Q: The target is a DinB-like domain-containing protein: MNQSSINIEARTVLIQLIDSINQLTYDEYTQKIGLLSNATIGEHTRHIIELFQQLLVGYESKNINYDKRKRDIHIQENVDFAIECIANVIQNLEKDNKTLYLTTLYNNQDIITITNYHRELMYNIEHCIHHQAIIKIAFLYFEKTNIDENFGVAKSTIEYREQGIQ

The starting nanobody, numbered sequentially along its chain, is: QVQLVESGGGLVQAGGSLRLSCAASGFINNAISMHWYRQAPGKEREWVAAIYLVVDFRHYADSVKGRFTISRDNAKNTVYLQMNSLKPEDTAVYYCNVRIFIGPTESEEYWGQGTQVTVSS

Here is the predicted structure of the unmutated complex.
């Protein structure tokens, strides 16, 4: 089975997340940080993981509702468990592209949008990068410098930088 | 159906070495990682090392970093913990552990029965 380019990108951002949190002590992972509105690196990590998990949960039924994700405090409090969850997501990314139905609660009304698996993977990749940018700020707060320069940077921005003149 | 059997424990002088083995049987193809933990008398169980099977990472507790090495033999479904420069503080029962996901958000843990490591001064 050939791996699609979107699966490669999803794996890339998730491995980057593992690399970042693997450096952290328990205290750093769970510390509330004022610059993050008193959120923790663990809470941002849990957000990333649980959105991917919710996509995978809804894949077979074709019904996706990210607001229904189960919050698991163990993910936000335990780096090793978070890494196990990320690895499980990675192992399950390769799926056929199929039509999905996304439910979003908006002003007390369910809105259903027709989408597909690859489009929801793209959303999850962008969501992951967004939270990585926030986590990067927390790394600067702890004065840690061992983080990939592209961590939390959009793919289009990386490509622009690599051209150097565009 | 998953069973984990540790071996290789024993009595060793400080500064010496031991190699622990964790042989796994049953359906472990969905295993994400395998871990070593240890528990000294009167203390809480502590994590020692992990090998992540899907993402090719190895991770160590600070107290053992540089002295212990985790490795695997896929042909034998066996994970090893090479313990060098052993100290009396490493005295503990060593357990191996695996987590197997049965869905995107559901997992089960399996533990071995443990192997005793005693480091004398």
């Amino acid at each position: 089975m050939n791996q699609s380019s979107i699966n490669i990108e999803a794996r890339t951002v998730l491995i980057q997340l593992i690399d970042s949190i693997n450096q952290l002590t328990y205290d750093e992972y769970t510390q509330k940080i004022g610059l993050l509105s008193n959120a923790t690196i663990g809470e941002h990590t849990r957000h990333i993981i649980e959105l991917f998990q919710q996509l995978l949960v809804g894949y077979e039924s074709k019904n996706i509702n990210y607001d229904k994700r189960k919050r698991d405090i163990h993910i936000q409090e335990n780096v090793d468990f978070a890494i196990e969850c990320i690895a499980n997501v990675i192992q399950n990314l390769e799926k056929d592209n199929k039509t999905l139905y996304l439910t979003t609660l908006y002003n007390n009304q369910d809105i259903i949008t027709i989408t597909n698996y690859h489009r929801e993977l793209m959303y999850n990749i962008e969501h992951c990068i967004h939270h990585q940018a926030i986590i990067k700020i927390a790394f600067l707060y702890f004065e840690k410098t061992n983080i990939d320069e592209n961590f939390g940077v959009a793919k289009s921005t990386i490509e622009y930088r690599e051209q150097g003149i565009q | 159906q998953v069973q984990l059997v540790e071996s290789g424990g024993g009595l060793v002088q400080a500064g010496g070495s031991l190699r622990l083995s964790c042989a796994a049987s049953g359906f472990i193809n969905n295993a994400i990682s395998m871990h070593w933990y240890r528990q000294a008398p009167g203390k809480e169980r502590e994590w020692v090392a992990a090998i992540y099977l899907v993402v090719d990472f190895r991770h160590y507790a600070d107290s053992v970093k540089g002295r212990f090495t985790i490795s695997r033999d896929n042909a034998k479904n066996t994970v090893y913990l090479q313990m060098n420069s052993l100290k009396p503080e490493d005295t503990a029962v060593y357990y191996c552990n695996v987590r197997i996901f049965i869905g995107p958000t559901e997992s089960e843990e399996y533990w071995g029965q443990g192997t005793q490591v005693t480091v004398s001064s």

A: All structures and binding outcomes here are computed predictions, not measurements.

Q: Round 1 makes the replacement F101->W in the binder's CDR3, where phenylalanine lies against target E84, C85 and N88. What happens?

A: The design ranks about the same, so the starting sequence remains the incumbent, the best so far. Tryptophan keeps those contacts, reaches target F81 and hydrogen-bonds to E84. Elsewhere, binder Y52 gains a hydrogen bond to target D80's backbone while binder H59 loses its bond to D80.

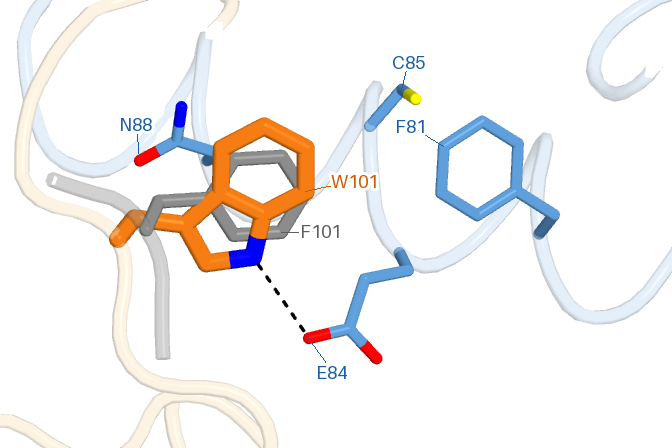
F101->W, with the old side chain gray, the new one orange, and target F81, E84, C85 and N88 blue. In every panel, a dashed line is a polar contact in that particular model; the description keeps to bonds found in a majority of the models.

Q: Round 2 combines I32->H, H35->R, R99->F and T105->H. Binder I32 touches target E84, A87, N88 and Q91, and H35 hydrogen-bonds to target E84. Binder R99 salt-bridges to E84 beside target F81, and T105 meets target Q53. How does it rank?

A: Worse. Binder H32 hydrogen-bonds to target N88 and Q91, H105 extends to target V57 and K70, and R35 supplies the salt bridge that F99 cannot. However, binder V55 leaves target I18 and A87. No single replacement can be blamed.

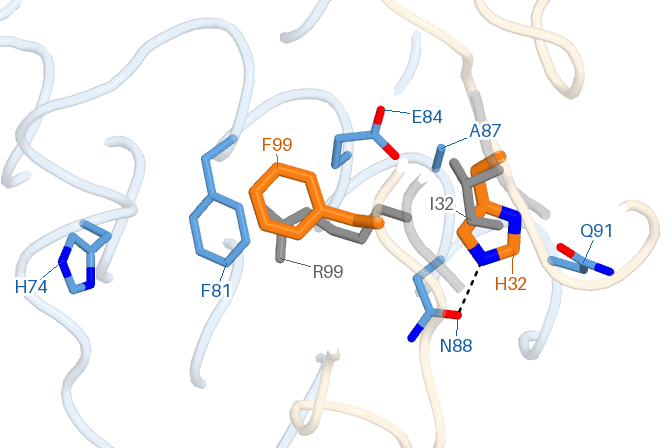
I32->H and R99->F, with target F81, E84, N88 and Q91.

Q: What about round 3, S33->E, at a CDR1 serine that hydrogen-bonds to target E84?

A: The modelled interface deteriorates sharply, and the nanobody cannot be placed reliably. A longer, negative side chain probably crowds and repels E84.

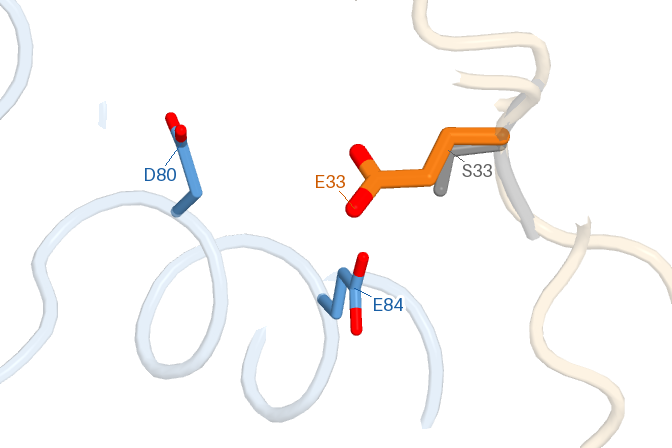
S33->E, with target D80 and E84.

Q: Round 4 tries F57->V in CDR2, where the ring rests on target I18. And the result?

A: It ranks better and becomes the incumbent. Valine still touches I18, while binder H35 settles against target E84 and binder Y52 against target D80, although binder H59 loses its D80 hydrogen bond. The smaller hydrophobic group may let its neighbours sit closer.

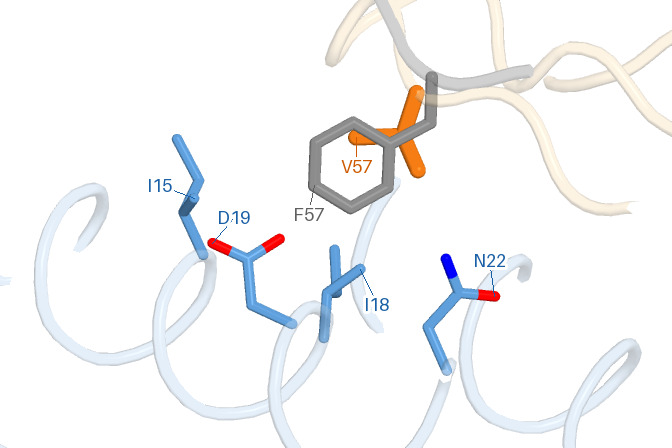
F57->V, with target I15, I18, D19 and N22.

Q: Round 5 is R99->D, at the arginine that lies on target F81 and pairs with target E84. What follows?

A: It is predicted to be very harmful, leaving no dependable binding pose. Reversing the charge likely turns attraction to E84 into repulsion.

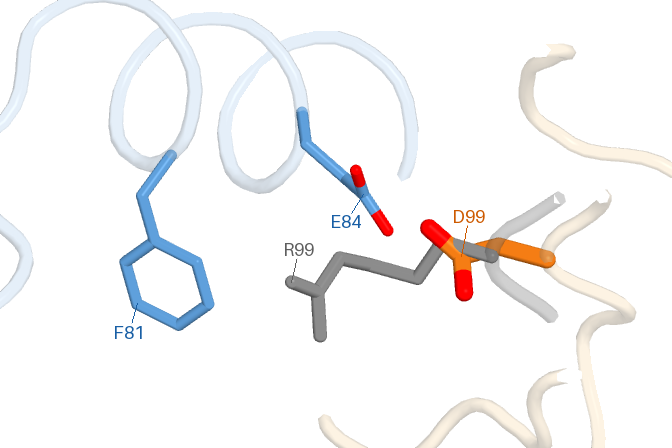
R99->D, with target F81 and E84.

Q: In round 6, I32->D changes the CDR1 isoleucine touching target E84, A87, N88 and Q91. How does that fare?

A: It ranks far worse. Aspartate only grazes Q91, so the likely costs are lost hydrophobic packing and a negative charge near E84.

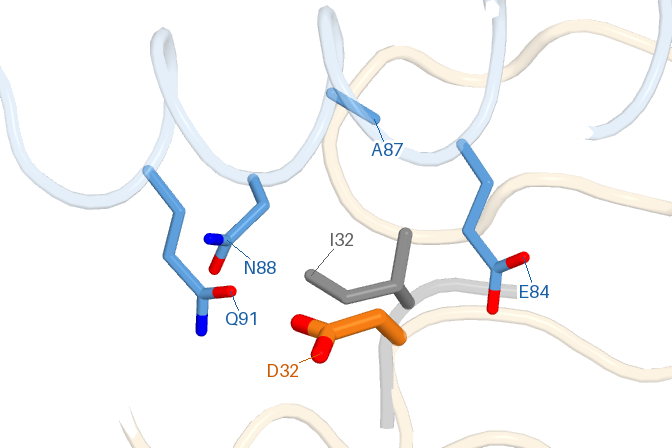
I32->D, with target E84, A87, N88 and Q91.

Q: Round 7 brings S33->Y, H35->N, Y52->K and V55->I. Binder S33 and H35 hydrogen-bond to target E84, Y52 bonds to target D80 and covers I83 and E84, and binder V55 meets target I18 and A87. What is predicted?

A: A large deterioration, with no trustworthy placement from which to read contacts. Disturbing the residues around E84 is a plausible cause, but the effects cannot be separated.

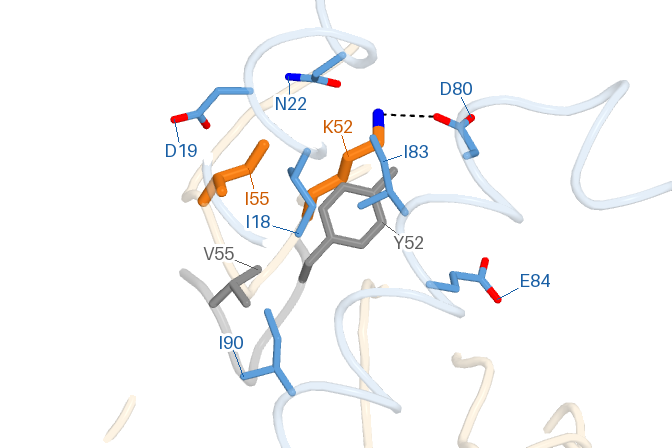
Y52->K and V55->I, with target I18, D80, I83 and E84.

Q: Round 8 has I32->V, Y52->N, F101->N and P104->R. The first three positions line the target helix around E84. Binder P104 touches target L56 and V57, and its backbone hydrogen-bonds to target Q53 and N88. Where does this land?

A: Far below the incumbent, with the binding geometry left uncertain. Shrinking several packing side chains together may remove too much surface, though the proline replacement could also matter.

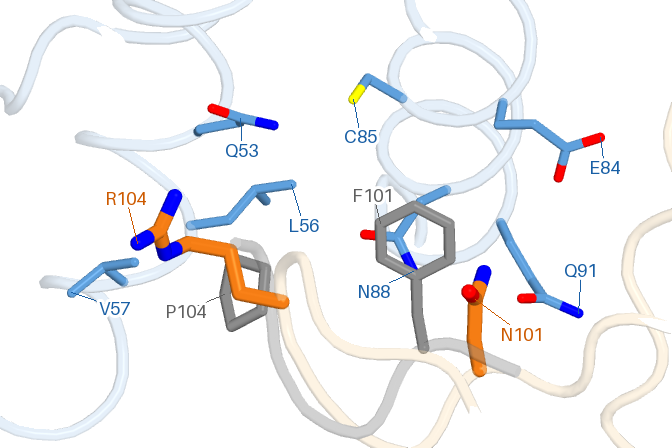
P104->R and F101->N, with target Q53, L56, V57, E84 and N88.

Q: Round 9 tests R99->H, again at the arginine contacting target F81 and E84. What does histidine do?

A: The design ranks far worse. Histidine hydrogen-bonds to E84 and still touches it, but the salt bridge and the F81 contact disappear. Arginine's charge and reach both seem to count.

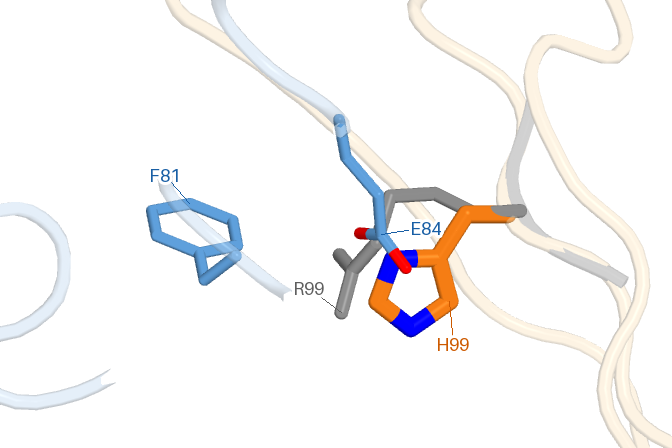
R99->H, with target F81 and E84.

Q: Round 10 joins I32->H, H59->T, R99->K and P104->T. Binder H59 hydrogen-bonds to target N22 and touches V79. Binder I32 and R99 lie along the target's E84 helix, and binder P104 sits on target L56 and V57. How does it go?

A: The modelled interface deteriorates greatly. Binder H32 has no stable contact, T59 shifts to target I83, and T104 loses target V57 and Q53. Lysine keeps the salt bridge but misses target F81, and binder S33 and H35 stop hydrogen-bonding to E84. Any of these losses could contribute.

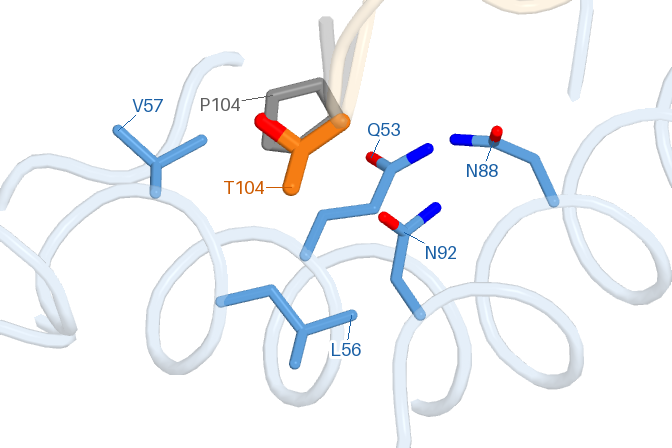
P104->T, with target Q53, L56, V57 and N88.

Q: Round 11 makes H59->G, R99->T, F101->L and P104->R. On the target, the old residues respectively touch N22 and V79; F81 and E84; E84, C85 and N88; and L56 and V57. What comes of it?

A: The set is predicted to be very harmful, and no clear pose emerges. Losing the arginine at 99 is a likely contributor, given rounds 5 and 9.

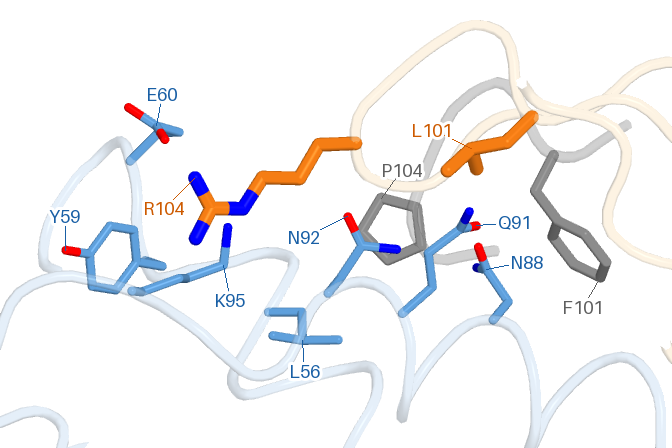
P104->R and F101->L, overlaid on the earlier design's pose, with target L56, Y59, E60, N88 and Q91.

Q: And round 12, H59->E, at the CDR2 histidine beside target N22 and V79?

A: It ranks worse. Glutamate preserves the hydrogen bond to N22 but loses V79, and its charge may sit poorly near target D80.

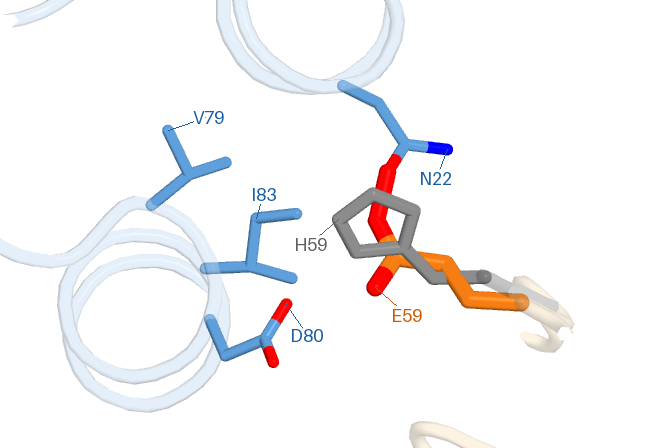
H59->E, with target N22, V79, D80 and I83.

Q: Round 13 is F101->V, at the ring covering target E84, C85 and N88. What is the effect?

A: The design ranks far worse and has no reliable docked arrangement. Valine is probably too short to cover this stretch of helix.

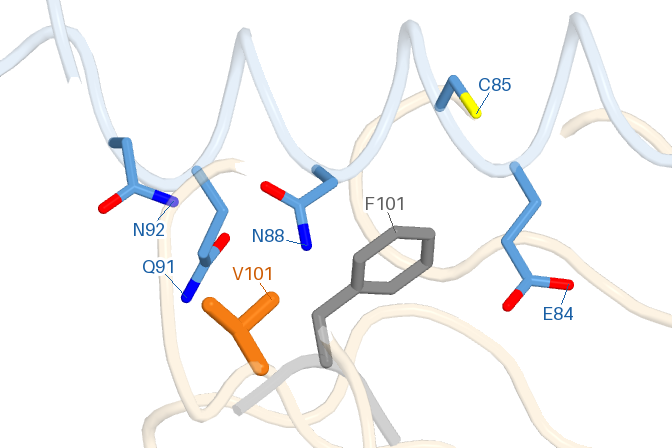
F101->V, with target E84, C85, N88 and Q91.

Q: Round 14 repeats F101->W over the same target E84, C85 and N88, now with valine at binder position 57. How does it compare?

A: The modelled interface improves, giving a new incumbent. Tryptophan again adds target F81 and a hydrogen bond to E84, plausibly through its broader ring and NH group. This time binder V55 also reaches target I15, and binder H59 touches target D80. The benefit apparently depends on F57->V, though the contacts do not establish why.

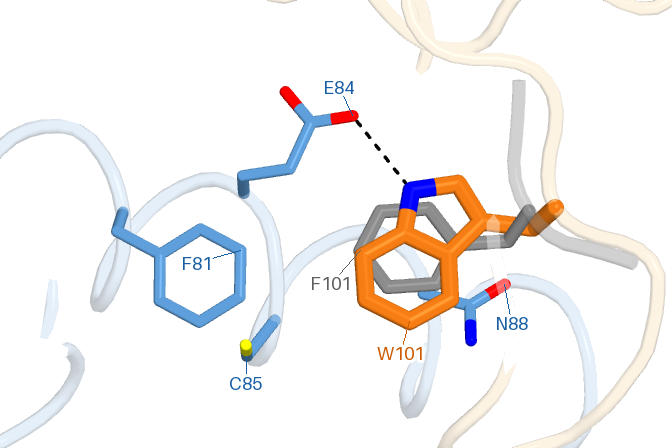
F101->W, with target F81, E84, C85 and N88.

Q: Round 15 tries Y52->F. This CDR2 tyrosine lies over target D80, I83 and E84, hydrogen-bonding to D80's backbone. What happens?

A: It is predicted to be harmful. The ring keeps its packing, but the hydrogen bond goes with the hydroxyl. Binder H35 and R58 also lose hydrogen bonds to target E84 and N22, and binder V57 leaves target I18. These losses seem to outweigh regained links from binder H59 and R99 to target D80 and E84.

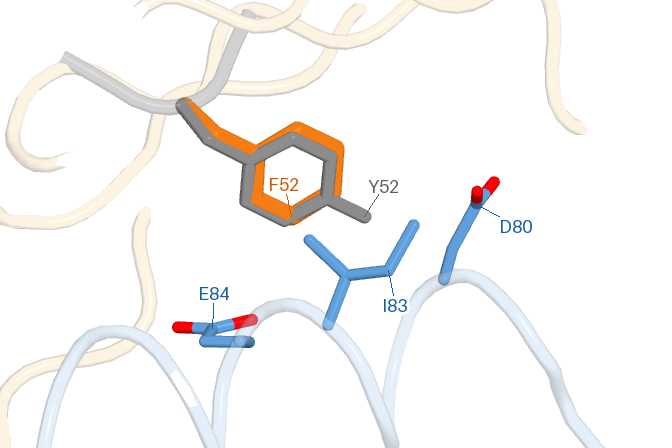
Y52->F, with target D80, I83 and E84.

Q: Round 16 combines Y52->F, at that same site, with R58->T, T105->I and S107->Y. Binder R58 bonds through its backbone to target N22, T105 touches target Q53, and binder S107 has no consistent partner. How does it rank?

A: Better, making it the incumbent. Binder F52 keeps its packing and T58 the backbone bond. Binder I105 adds target V57, Y107 reaches target F81, and binder R99 regains its salt bridge. Since Y52->F alone ranks worse, the gain presumably depends on its companions, perhaps through added hydrophobic contact, but none is tested alone.

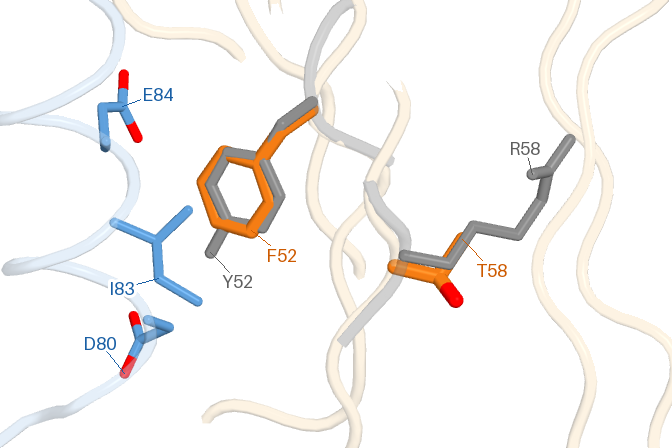
Y52->F and R58->T, with target D80, I83 and E84.

Q: Which design is best overall?

A: The round 16 design, carrying Y52->F, F57->V, R58->T, F101->W, T105->I and S107->Y. It ranks far better than the start, and its interface is predicted with confidence.

Its sequence is: QVQLVESGGGLVQAGGSLRLSCAASGFINNAISMHWYRQAPGKEREWVAAIFLVVDVTHYADSVKGRFTISRDNAKNTVYLQMNSLKPEDTAVYYCNVRIWIGPIEYEEYWGQGTQVTVSS

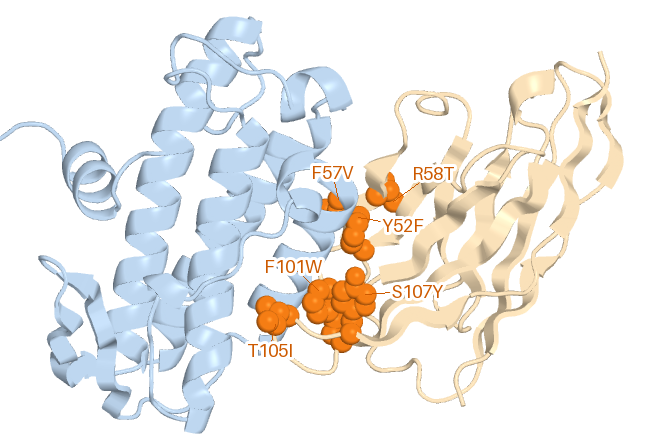
The whole final complex, with the target pale blue, the binder pale orange, and side chains that differ from the start as orange spheres.

Q: What does this target want from a binder?

A: The predictions favor surrounding target E84 with hydrogen bonds from binder S33, H35 and W101, plus a salt bridge from a long, positive R99. They also favor a large aromatic at binder 101, a ring at 52 over target D80 and I83, and histidine at 59 by target N22.

Around that centre, they prefer hydrophobic packing: binder I32 on target A87, compact valines at 55 and 57 on target I18, and binder P104 on target L56 and V57. Binder I105 and Y107 extend this surface, though their support comes only as part of a group. The predictions disfavor acidic residues at binder 32, 33, 59 and 99, shortening 99 or 101, and removing the hydroxyl at 52 on its own.